# Single and paired swaps in a nanobody against a bacterial AAA+ ATPase domain

The target was the AAA+ ATPase domain-containing protein from *Chromobacterium haemolyticum*.

Target sequence: MAKRELWPAAMQVWQVTGEKGAGKTRLASALGEVARQHGLAVEMADDVTAAGQLHGLLKMRTTAPDLLIVVSEHPLDFPRPADMVLHLNRGDAGKVEQLAAQVWARESRKEQTS

Starting nanobody, with both chains numbered sequentially from 1: DVQLVESGGGLVNPGGSLRLSCAASGRTFSISTMGWFRQAPGKEREFVVAINWRGRTYDAVSLEGRFTISRDNAKNTVYLQINSLRPEDTAVYYCASGRRPKSGSGLYAEEQDYWGQGTLVTVSS

Predicted complex (target, then binder):
Amino acid sequence: MAKRELWPAAMQVWQVTGEKGAGKTRLASALGEVARQHGLAVEMADDVTAAGQLHGLLKMRTTAPDLLIVVSEHPLDFPRPADMVLHLNRGDAGKVEQLAAQVWARESRKEQTS
Amino acid sequence: DVQLVESGGGLVNPGGSLRLSCAASGRTFSISTMGWFRQAPGKEREFVVAINWRGRTYDAVSLEGRFTISRDNAKNTVYLQINSLRPEDTAVYYCASGRRPKSGSGLYAEEQDYWGQGTLVTVSS
């Protein structure tokens, strides 16, 4: 049985952390929505407590997503480092959509650097 | 048996930059997650940024990437570079370190075992 790479370098891995109720799922969903509007294949994993829990999710796909968004209370150790870790403080829950837009605006500016 | 000493705070104009330092002593620096927290008057202490022993960084999303942490293991020191300062960044900035398992340490104030005395950053309004 041939195995494909489950954690390829081309896949972006973004981790969203914070306490329960801080808006982690909503932030991850908002980030994913923008990525999908740009044509990216996005996978989101919620309530993750260990990186091994992602094995089945990634193995069932025929190709790796362009972006994997992982929601957990604490940072996790992935087989390769996450490309971004985004932490929500307790007071951020009310402005998650604004924060998602700010993340993407920052990432777009990085793309414009020549 | 770990001591943390912050320095570099002061008065800055809006839009300015400031670099804070945190000198650490003790045997666990090289395997600890080091972090910066801040506390504005009348508010709870909140997470700003952290860096683990492998150099991986974690930042509060609300700070819009204006805060950058780095570490120099040879000097047992972490740095906080603050750019594009705003009046709402006015706070006492604390260096912190925790000894919890690496997967959970560094992001929450209640998980920290060691705190510095704090250094005041004031951004004029």

Every structure and every binding effect described here was computed, not measured at the bench.

## 1. W53S

W53S, a swap in CDR2 of the starting nanobody, was predicted to enhance affinity for the target, by a plain margin. W53 had no steady contact with the target, and neither did S53. The modelled change appeared elsewhere, in CDR3, where the binder's S105 now packed against target residues H74 and P75. Replacing a large, greasy side chain that had no partner with a small polar one may have helped, but the contacts do not show how position 53 influenced S105. S53 was carried forward into the parent.

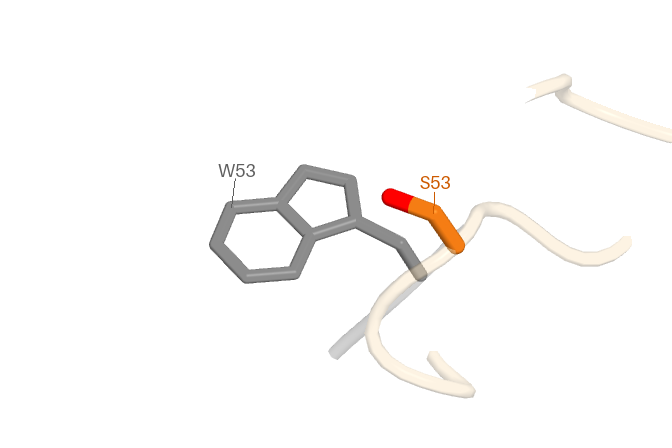
Close-up of W53S, with the old side chain in gray and the new one in orange; no target residue, which would be blue, is close enough to be drawn. Dashes in these pictures mark polar contacts in a single prediction; the text goes by what most predictions agree on, which may be fewer bonds.

## 2. D59E with L107V

Predicted outcome of D59E (CDR2) together with L107V (CDR3): the pair stabilized the complex with the target, again by a plain margin. In the parent, D59 made only slight contact with target V85 and H87. E59 was modelled with backbone-to-backbone hydrogen bonds to both, packing on L86, and a salt bridge to R106. The longer acidic side chain probably suited this basic partner better. V107 kept the packing of L107 on target P75 and H87. Some contacts were lost: binder R56 on A82, V61 on H87, and a hydrogen bond from S105 to H74. The two swaps were made together, so their shares cannot be separated. Both E59 and V107 joined S53 in the parent.

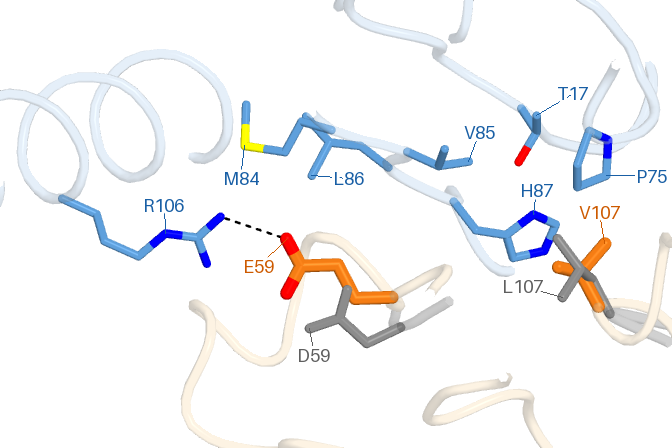
Close-up of D59E and L107V with target residues T17, P75, M84, V85, L86, H87 and R106.

## 3. R56W with Y108S

Judged against the parent, R56W (CDR2) with Y108S (CDR3) was predicted to confer greatly diminished binding to the target. W56 still packed on target P81, as R56 had, and added R80. The larger change was at position 108. Y108 had packed on G18, E19, E73, H74 and H87, and its side chain had hydrogen-bonded to the backbone of G18, E19 and E73. S108 held no steady contact, and a hydrogen bond between binder E111 and target H74 also disappeared. Serine is probably too small to replace the tyrosine ring, although this pair alone could not assign the loss to either swap. The parent was unchanged.

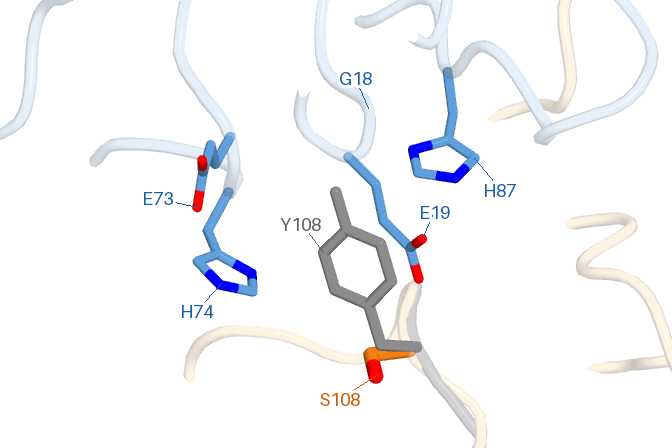
Close-up of Y108S with target residues G18, E19, E73, H74 and H87.

## 4. N52H with V107L

The variant with N52H (CDR2) and V107L (CDR3) probably bound less strongly, according to the prediction, and the drop was plain. Neither N52 nor H52 had a steady partner. L107 kept the packing of V107 on target P75 and H87 and added T17, while binder V61 gained packing on H87. The contacts therefore grew where the ranking fell, and they do not explain the result. They also leave open which of the two swaps was responsible. The parent kept N52 and V107.

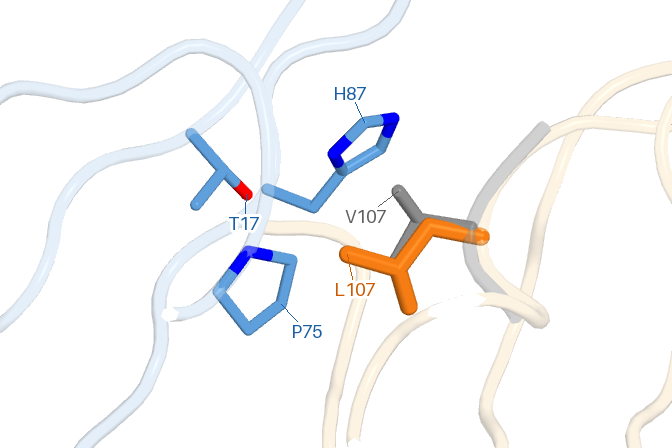
Close-up of V107L with target residues T17, P75 and H87.

## 5. A109P

A109P, in CDR3, was predicted to preserve affinity for the target relative to the parent. Position 109 had no steady contact before or after the swap, which fits a neutral result. It sits directly beside Y108, yet the proline caused no recorded change in the contacts of its neighbor. The parent kept A109.

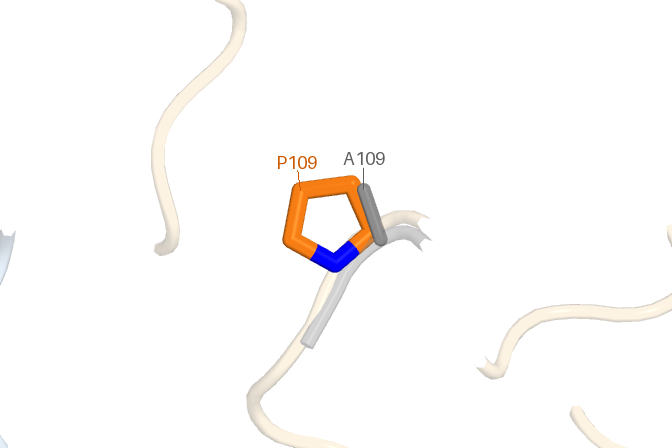
Close-up of A109P, where no target residue is close enough to be drawn.

## 6. S103G with Y108F

Predicted outcome of S103G with Y108F, both in CDR3: the pair strongly destabilized the complex with the target. F108 packed on the same five target residues as Y108, namely G18, E19, E73, H74 and H87. What vanished were the side-chain hydrogen bonds to the backbone of G18, E19 and E73, because phenylalanine has no hydroxyl group. That loss is a likely reason for the fall. S103G came along with it, however, trading a residue without steady contacts for one lightly touching P75, so some doubt remains. The parent was unchanged.

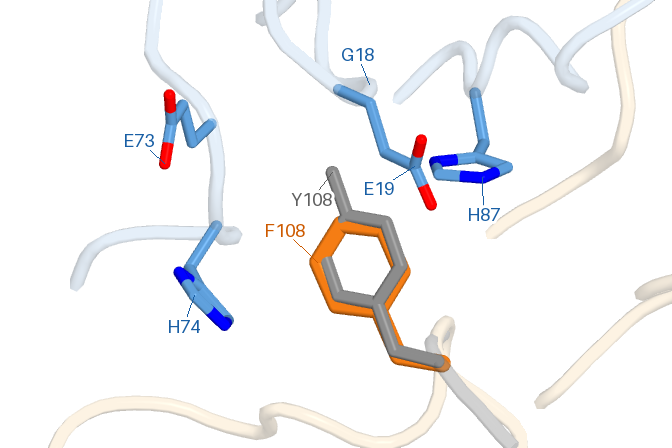
Close-up of Y108F with target residues G18, E19, E73, H74 and H87.

## 7. T57K with Y108Q

Judged against the parent, T57K (CDR2) with Y108Q (CDR3) was predicted to confer greatly diminished binding to the target. T57 had made only slight contact with target V85, whereas Y108 had its full set of packing and hydrogen bonds. Neither K57 nor Q108 could be placed reliably in the model, so no new contacts can be described. Glutamine is polar but has no aromatic ring, which may be part of the reason. The pair does not show how much T57K contributed. The parent was unchanged.

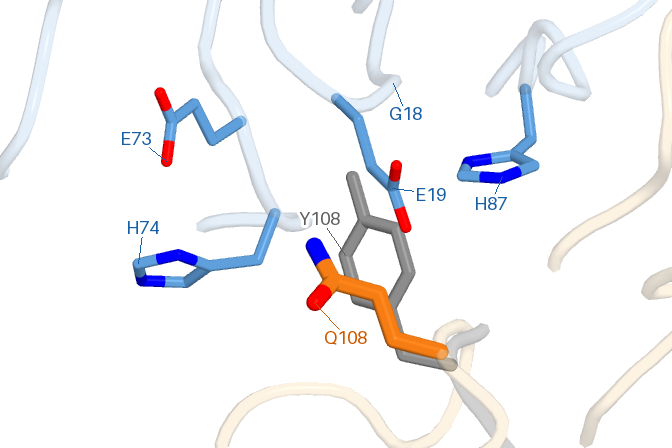
Close-up of Y108Q with target residues G18, E19, E73, H74 and H87.

## 8. Y108S

The Y108S variant, here without any companion swap, probably bound far less strongly, according to the prediction. The parent's tyrosine packed on target G18, E19, E73, H74 and H87 and hydrogen-bonded to the backbone of the first three. The position of S108 was uncertain in the model. Serine keeps a hydroxyl but loses the ring, which suggests that a hydroxyl without the aromatic bulk was not enough. Because this swap stood alone, the predicted loss belongs to position 108. The parent kept Y108.

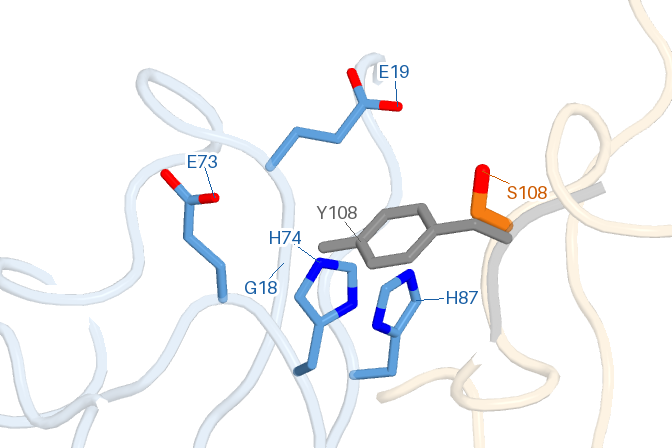
Close-up of Y108S, made as a single swap, with target residues G18, E19, E73, H74 and H87.

## 9. R54K with Y108D

R54K (CDR2) with Y108D (CDR3), compared with the parent, was predicted to reduce affinity for the target by a large margin. R54 had formed a salt bridge with target D77, and Y108 had its usual packing and backbone hydrogen bonds around G18, E19 and E73. Neither K54 nor D108 settled into a dependable modelled position. Lysine preserves the positive charge at 54, while aspartate removes the ring at 108 and adds a negative charge to a region containing target E19 and E73. The second change looks the more disruptive, though the pair does not prove it. The parent was unchanged.

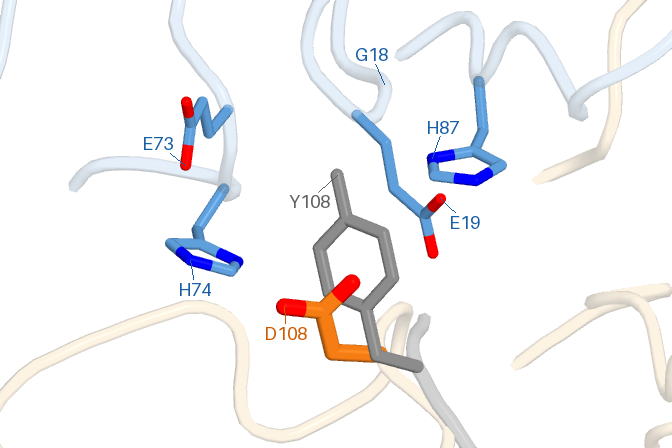
Close-up of Y108D with target residues G18, E19, E73, H74 and H87.

## 10. T57M with Y58W

Predicted outcome of T57M with Y58W, both in CDR2: the complex with the target was left essentially unchanged. M57 made the same slight contact with target V85 as T57. W58, like Y58, packed on P75 and V85. One aromatic side chain had replaced another on a largely nonpolar patch, which probably accounts for the even result. Elsewhere, Y108 lost its packing on G18, without a visible cost in the ranking. The parent kept T57 and Y58.

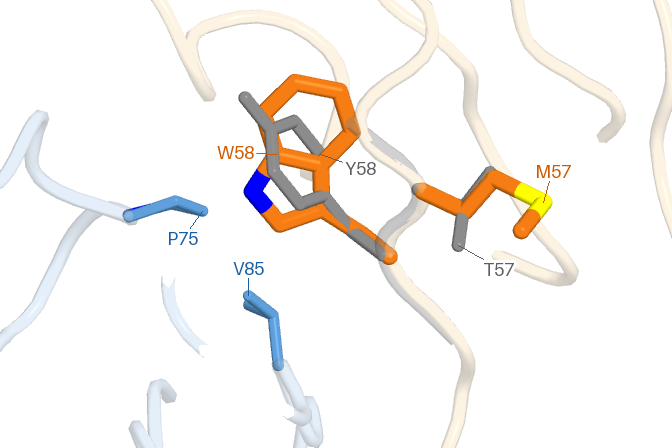
Close-up of Y58W and T57M with target residues P75 and V85.

## 11. R56Y with Y108D

Judged against the parent, R56Y (CDR2) with Y108D (CDR3) was predicted to confer greatly diminished binding to the target. Y56 packed on target P81, just as R56 had. D108 was modelled with a hydrogen bond to H74, but it also lay close to E19, which carries the same negative charge. Repulsion there, added to the loss of the tyrosine's contacts, is a plausible reason. Binder V61 gained packing on H87 and the backbone of E64 gained a hydrogen bond to R106, while the hydrogen bond from E111 to H74 was lost. The gains did not compensate. The parent was unchanged.

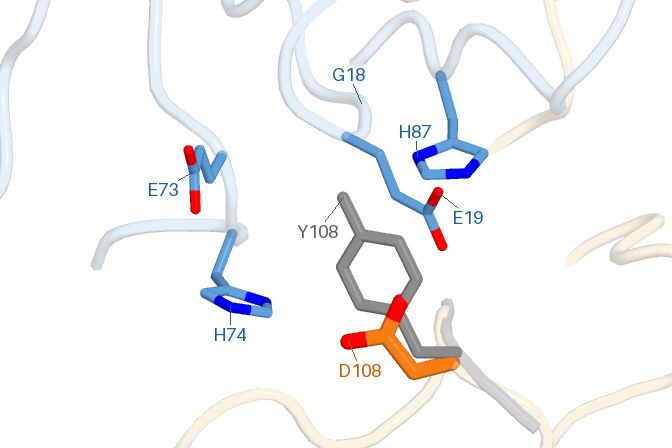
Close-up of Y108D, from the pair with R56Y, with target residues G18, E19, E73, H74 and H87.

## 12. Y108L

The Y108L variant probably bound far less strongly, according to the prediction. Of the five target residues Y108 had packed on, L108 kept only H74, and all the side-chain hydrogen bonds to the backbone of G18, E19 and E73 were gone. A backbone hydrogen bond between binder E59 and target V85 was lost as well. Leucine is greasy but neither aromatic nor able to hydrogen-bond through its side chain, which likely explains the poor fit. The parent kept Y108.

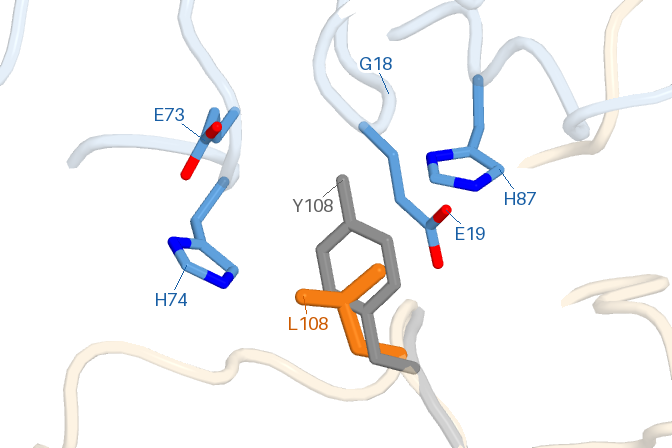
Close-up of Y108L with target residues G18, E19, E73, H74 and H87.

## 13. E59W

E59W, in CDR2, was predicted to reduce affinity for the target relative to the parent, by a plain margin. E59 had paired its backbone with target V85 and H87, packed on L86 and formed a salt bridge with R106. W59 kept only the backbone hydrogen bond with H87. Tryptophan carries no charge to offer the arginine, so the lost salt bridge is a reasonable explanation. The parent kept E59.

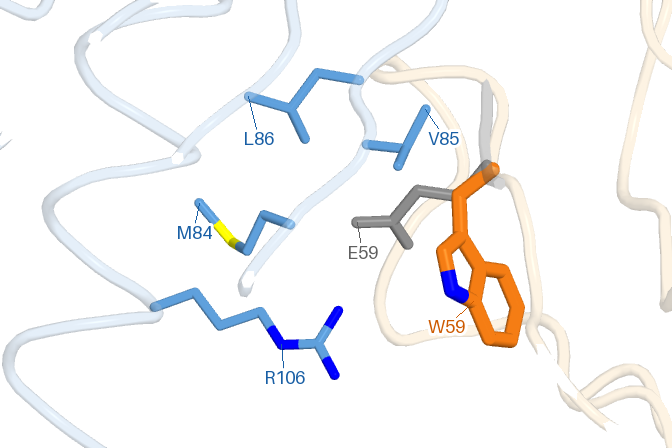
Close-up of E59W with target residues M84, V85, L86 and R106.

## 14. Y108W

Predicted outcome of Y108W, in CDR3: the swap strongly destabilized the complex with the target. Y108 had combined packing on G18, E19, E73, H74 and H87 with hydrogen bonds to the backbone of the first three. The model could not place W108 with confidence. Tryptophan is aromatic but larger than tyrosine and lacks its hydroxyl, so the site may have been unable to accommodate it, though the uncertain placement leaves this open. The parent kept Y108.

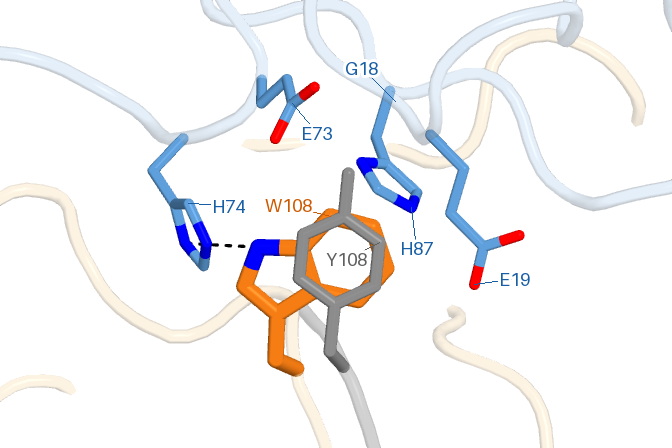
Close-up of Y108W with target residues G18, E19, E73, H74 and H87.

## 15. Y108H

Judged against the parent, Y108H was predicted to confer greatly diminished binding to the target. H108 retained more than most replacements here: packing on target G18, E19 and H74, and a side-chain hydrogen bond to the backbone of E73. It lost the packing on E73 and H87 and the hydrogen bonds to G18 and E19. A smaller aromatic ring with some hydrogen-bonding ability was apparently only a partial substitute for tyrosine. The parent kept Y108.

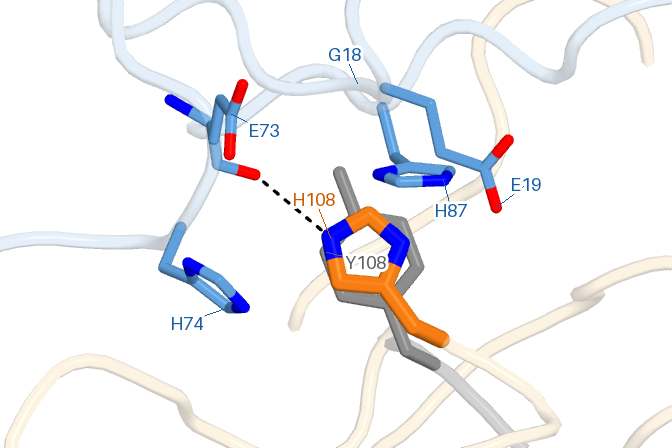
Close-up of Y108H with target residues G18, E19, E73, H74 and H87.

## 16. R56T with A109P

The variant with R56T (CDR2) and A109P (CDR3) probably bound more strongly, according to the prediction, by a plain margin. R56 had packed on target P81, while T56 only grazed P81 and V85. P109, like A109, had no steady contact. Nearby, the side chain of binder R54 gained a hydrogen bond to the backbone of target F78. Since A109P alone had been neutral, R56T is the likelier source of the gain, though a joint effect is possible. Losing a bulky charged neighbor may have favored R54, but that is a guess. T56 and P109 were carried forward into the parent.

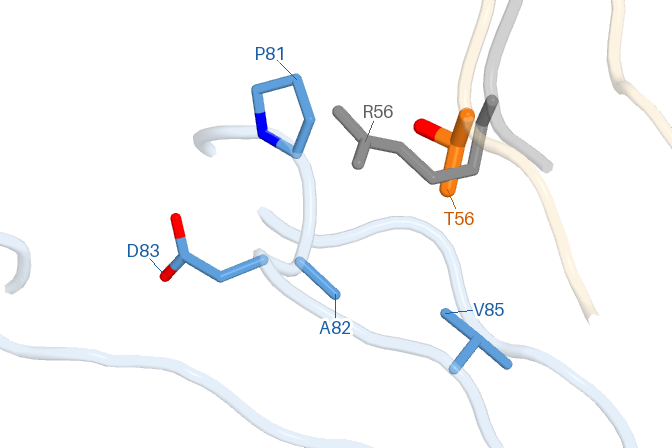
Close-up of R56T with target residues P81, A82, D83 and V85.

## 17. N52T with Y58N

N52T with Y58N, both in CDR2, was predicted to reduce affinity for the target by a large margin relative to the parent. N52 had made slight contact with target D77, which T52 lost. Y58 had packed on P75 and V85, and N58 kept only V85. The hydrogen bond from R54 to F78 also vanished, although Y108 gained packing on E73 and E111 gained packing on H74. Exchanging an aromatic side chain for a small polar one on this nonpolar patch is the likelier cause, but the paired swap leaves some doubt. The parent was unchanged.

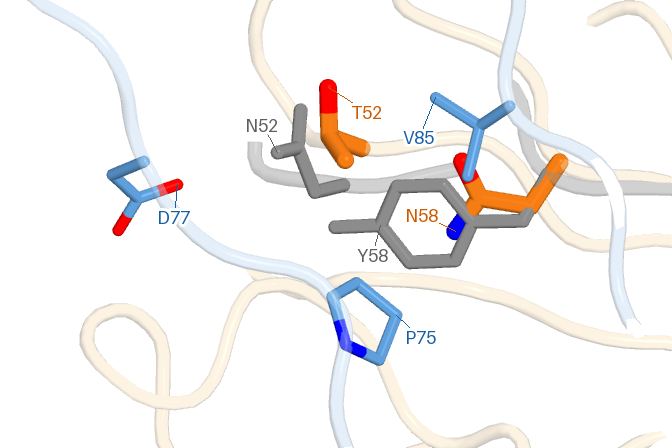
Close-up of Y58N and N52T with target residues P75, D77 and V85.

## The overall best design

The best design was the parent as it stood after R56T with A109P. It carried W53S, R56T, D59E, L107V and A109P, and was predicted to bind far better than the starting nanobody.

Final nanobody: DVQLVESGGGLVNPGGSLRLSCAASGRTFSISTMGWFRQAPGKEREFVVAINSRGTTYEAVSLEGRFTISRDNAKNTVYLQINSLRPEDTAVYYCASGRRPKSGSGVYPEEQDYWGQGTLVTVSS

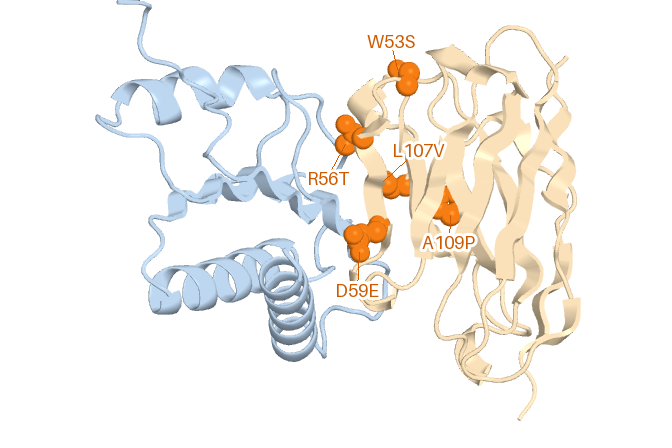
The whole final complex, with the target in pale blue, the binder in pale orange and the side chains that differ from the start as orange spheres.

## What this target wants from a binder

The predictions most clearly favor tyrosine at position 108. It packs against target G18, E19, H74 and H87 and hydrogen-bonds to the backbone of G18, E19 and E73. Serine, leucine, tryptophan and histidine each fell far behind as single swaps, and phenylalanine, glutamine and aspartate did so alongside other changes. Neither a ring, a hydroxyl nor greasy bulk alone was enough.

At position 59, the predictions favor glutamate, which can reach target R106. Tryptophan was worse there, while the gain over aspartate came together with L107V. Position 58 appears to need an aromatic side chain against P75 and V85: tryptophan was tolerated and asparagine was not, though both were tested in pairs. Valine at 107 looks preferable to leucine, again only from paired swaps, and the contacts do not say why.

Positions with little contact still deserve attention. Serine was favored over tryptophan at 53, and threonine probably over arginine at 56, while proline at 109 was neutral by itself. In the final model, E44 pairs with target R90, and V61 packs on the nonpolar residues L27, L86, L88 and L99. Neither was varied, so keeping them is a sensible default, not a tested rule. What the predictions advise against is disturbing Y108, giving up the acid opposite R106, or adding negative charge near target E19, where binder E110 already sits close.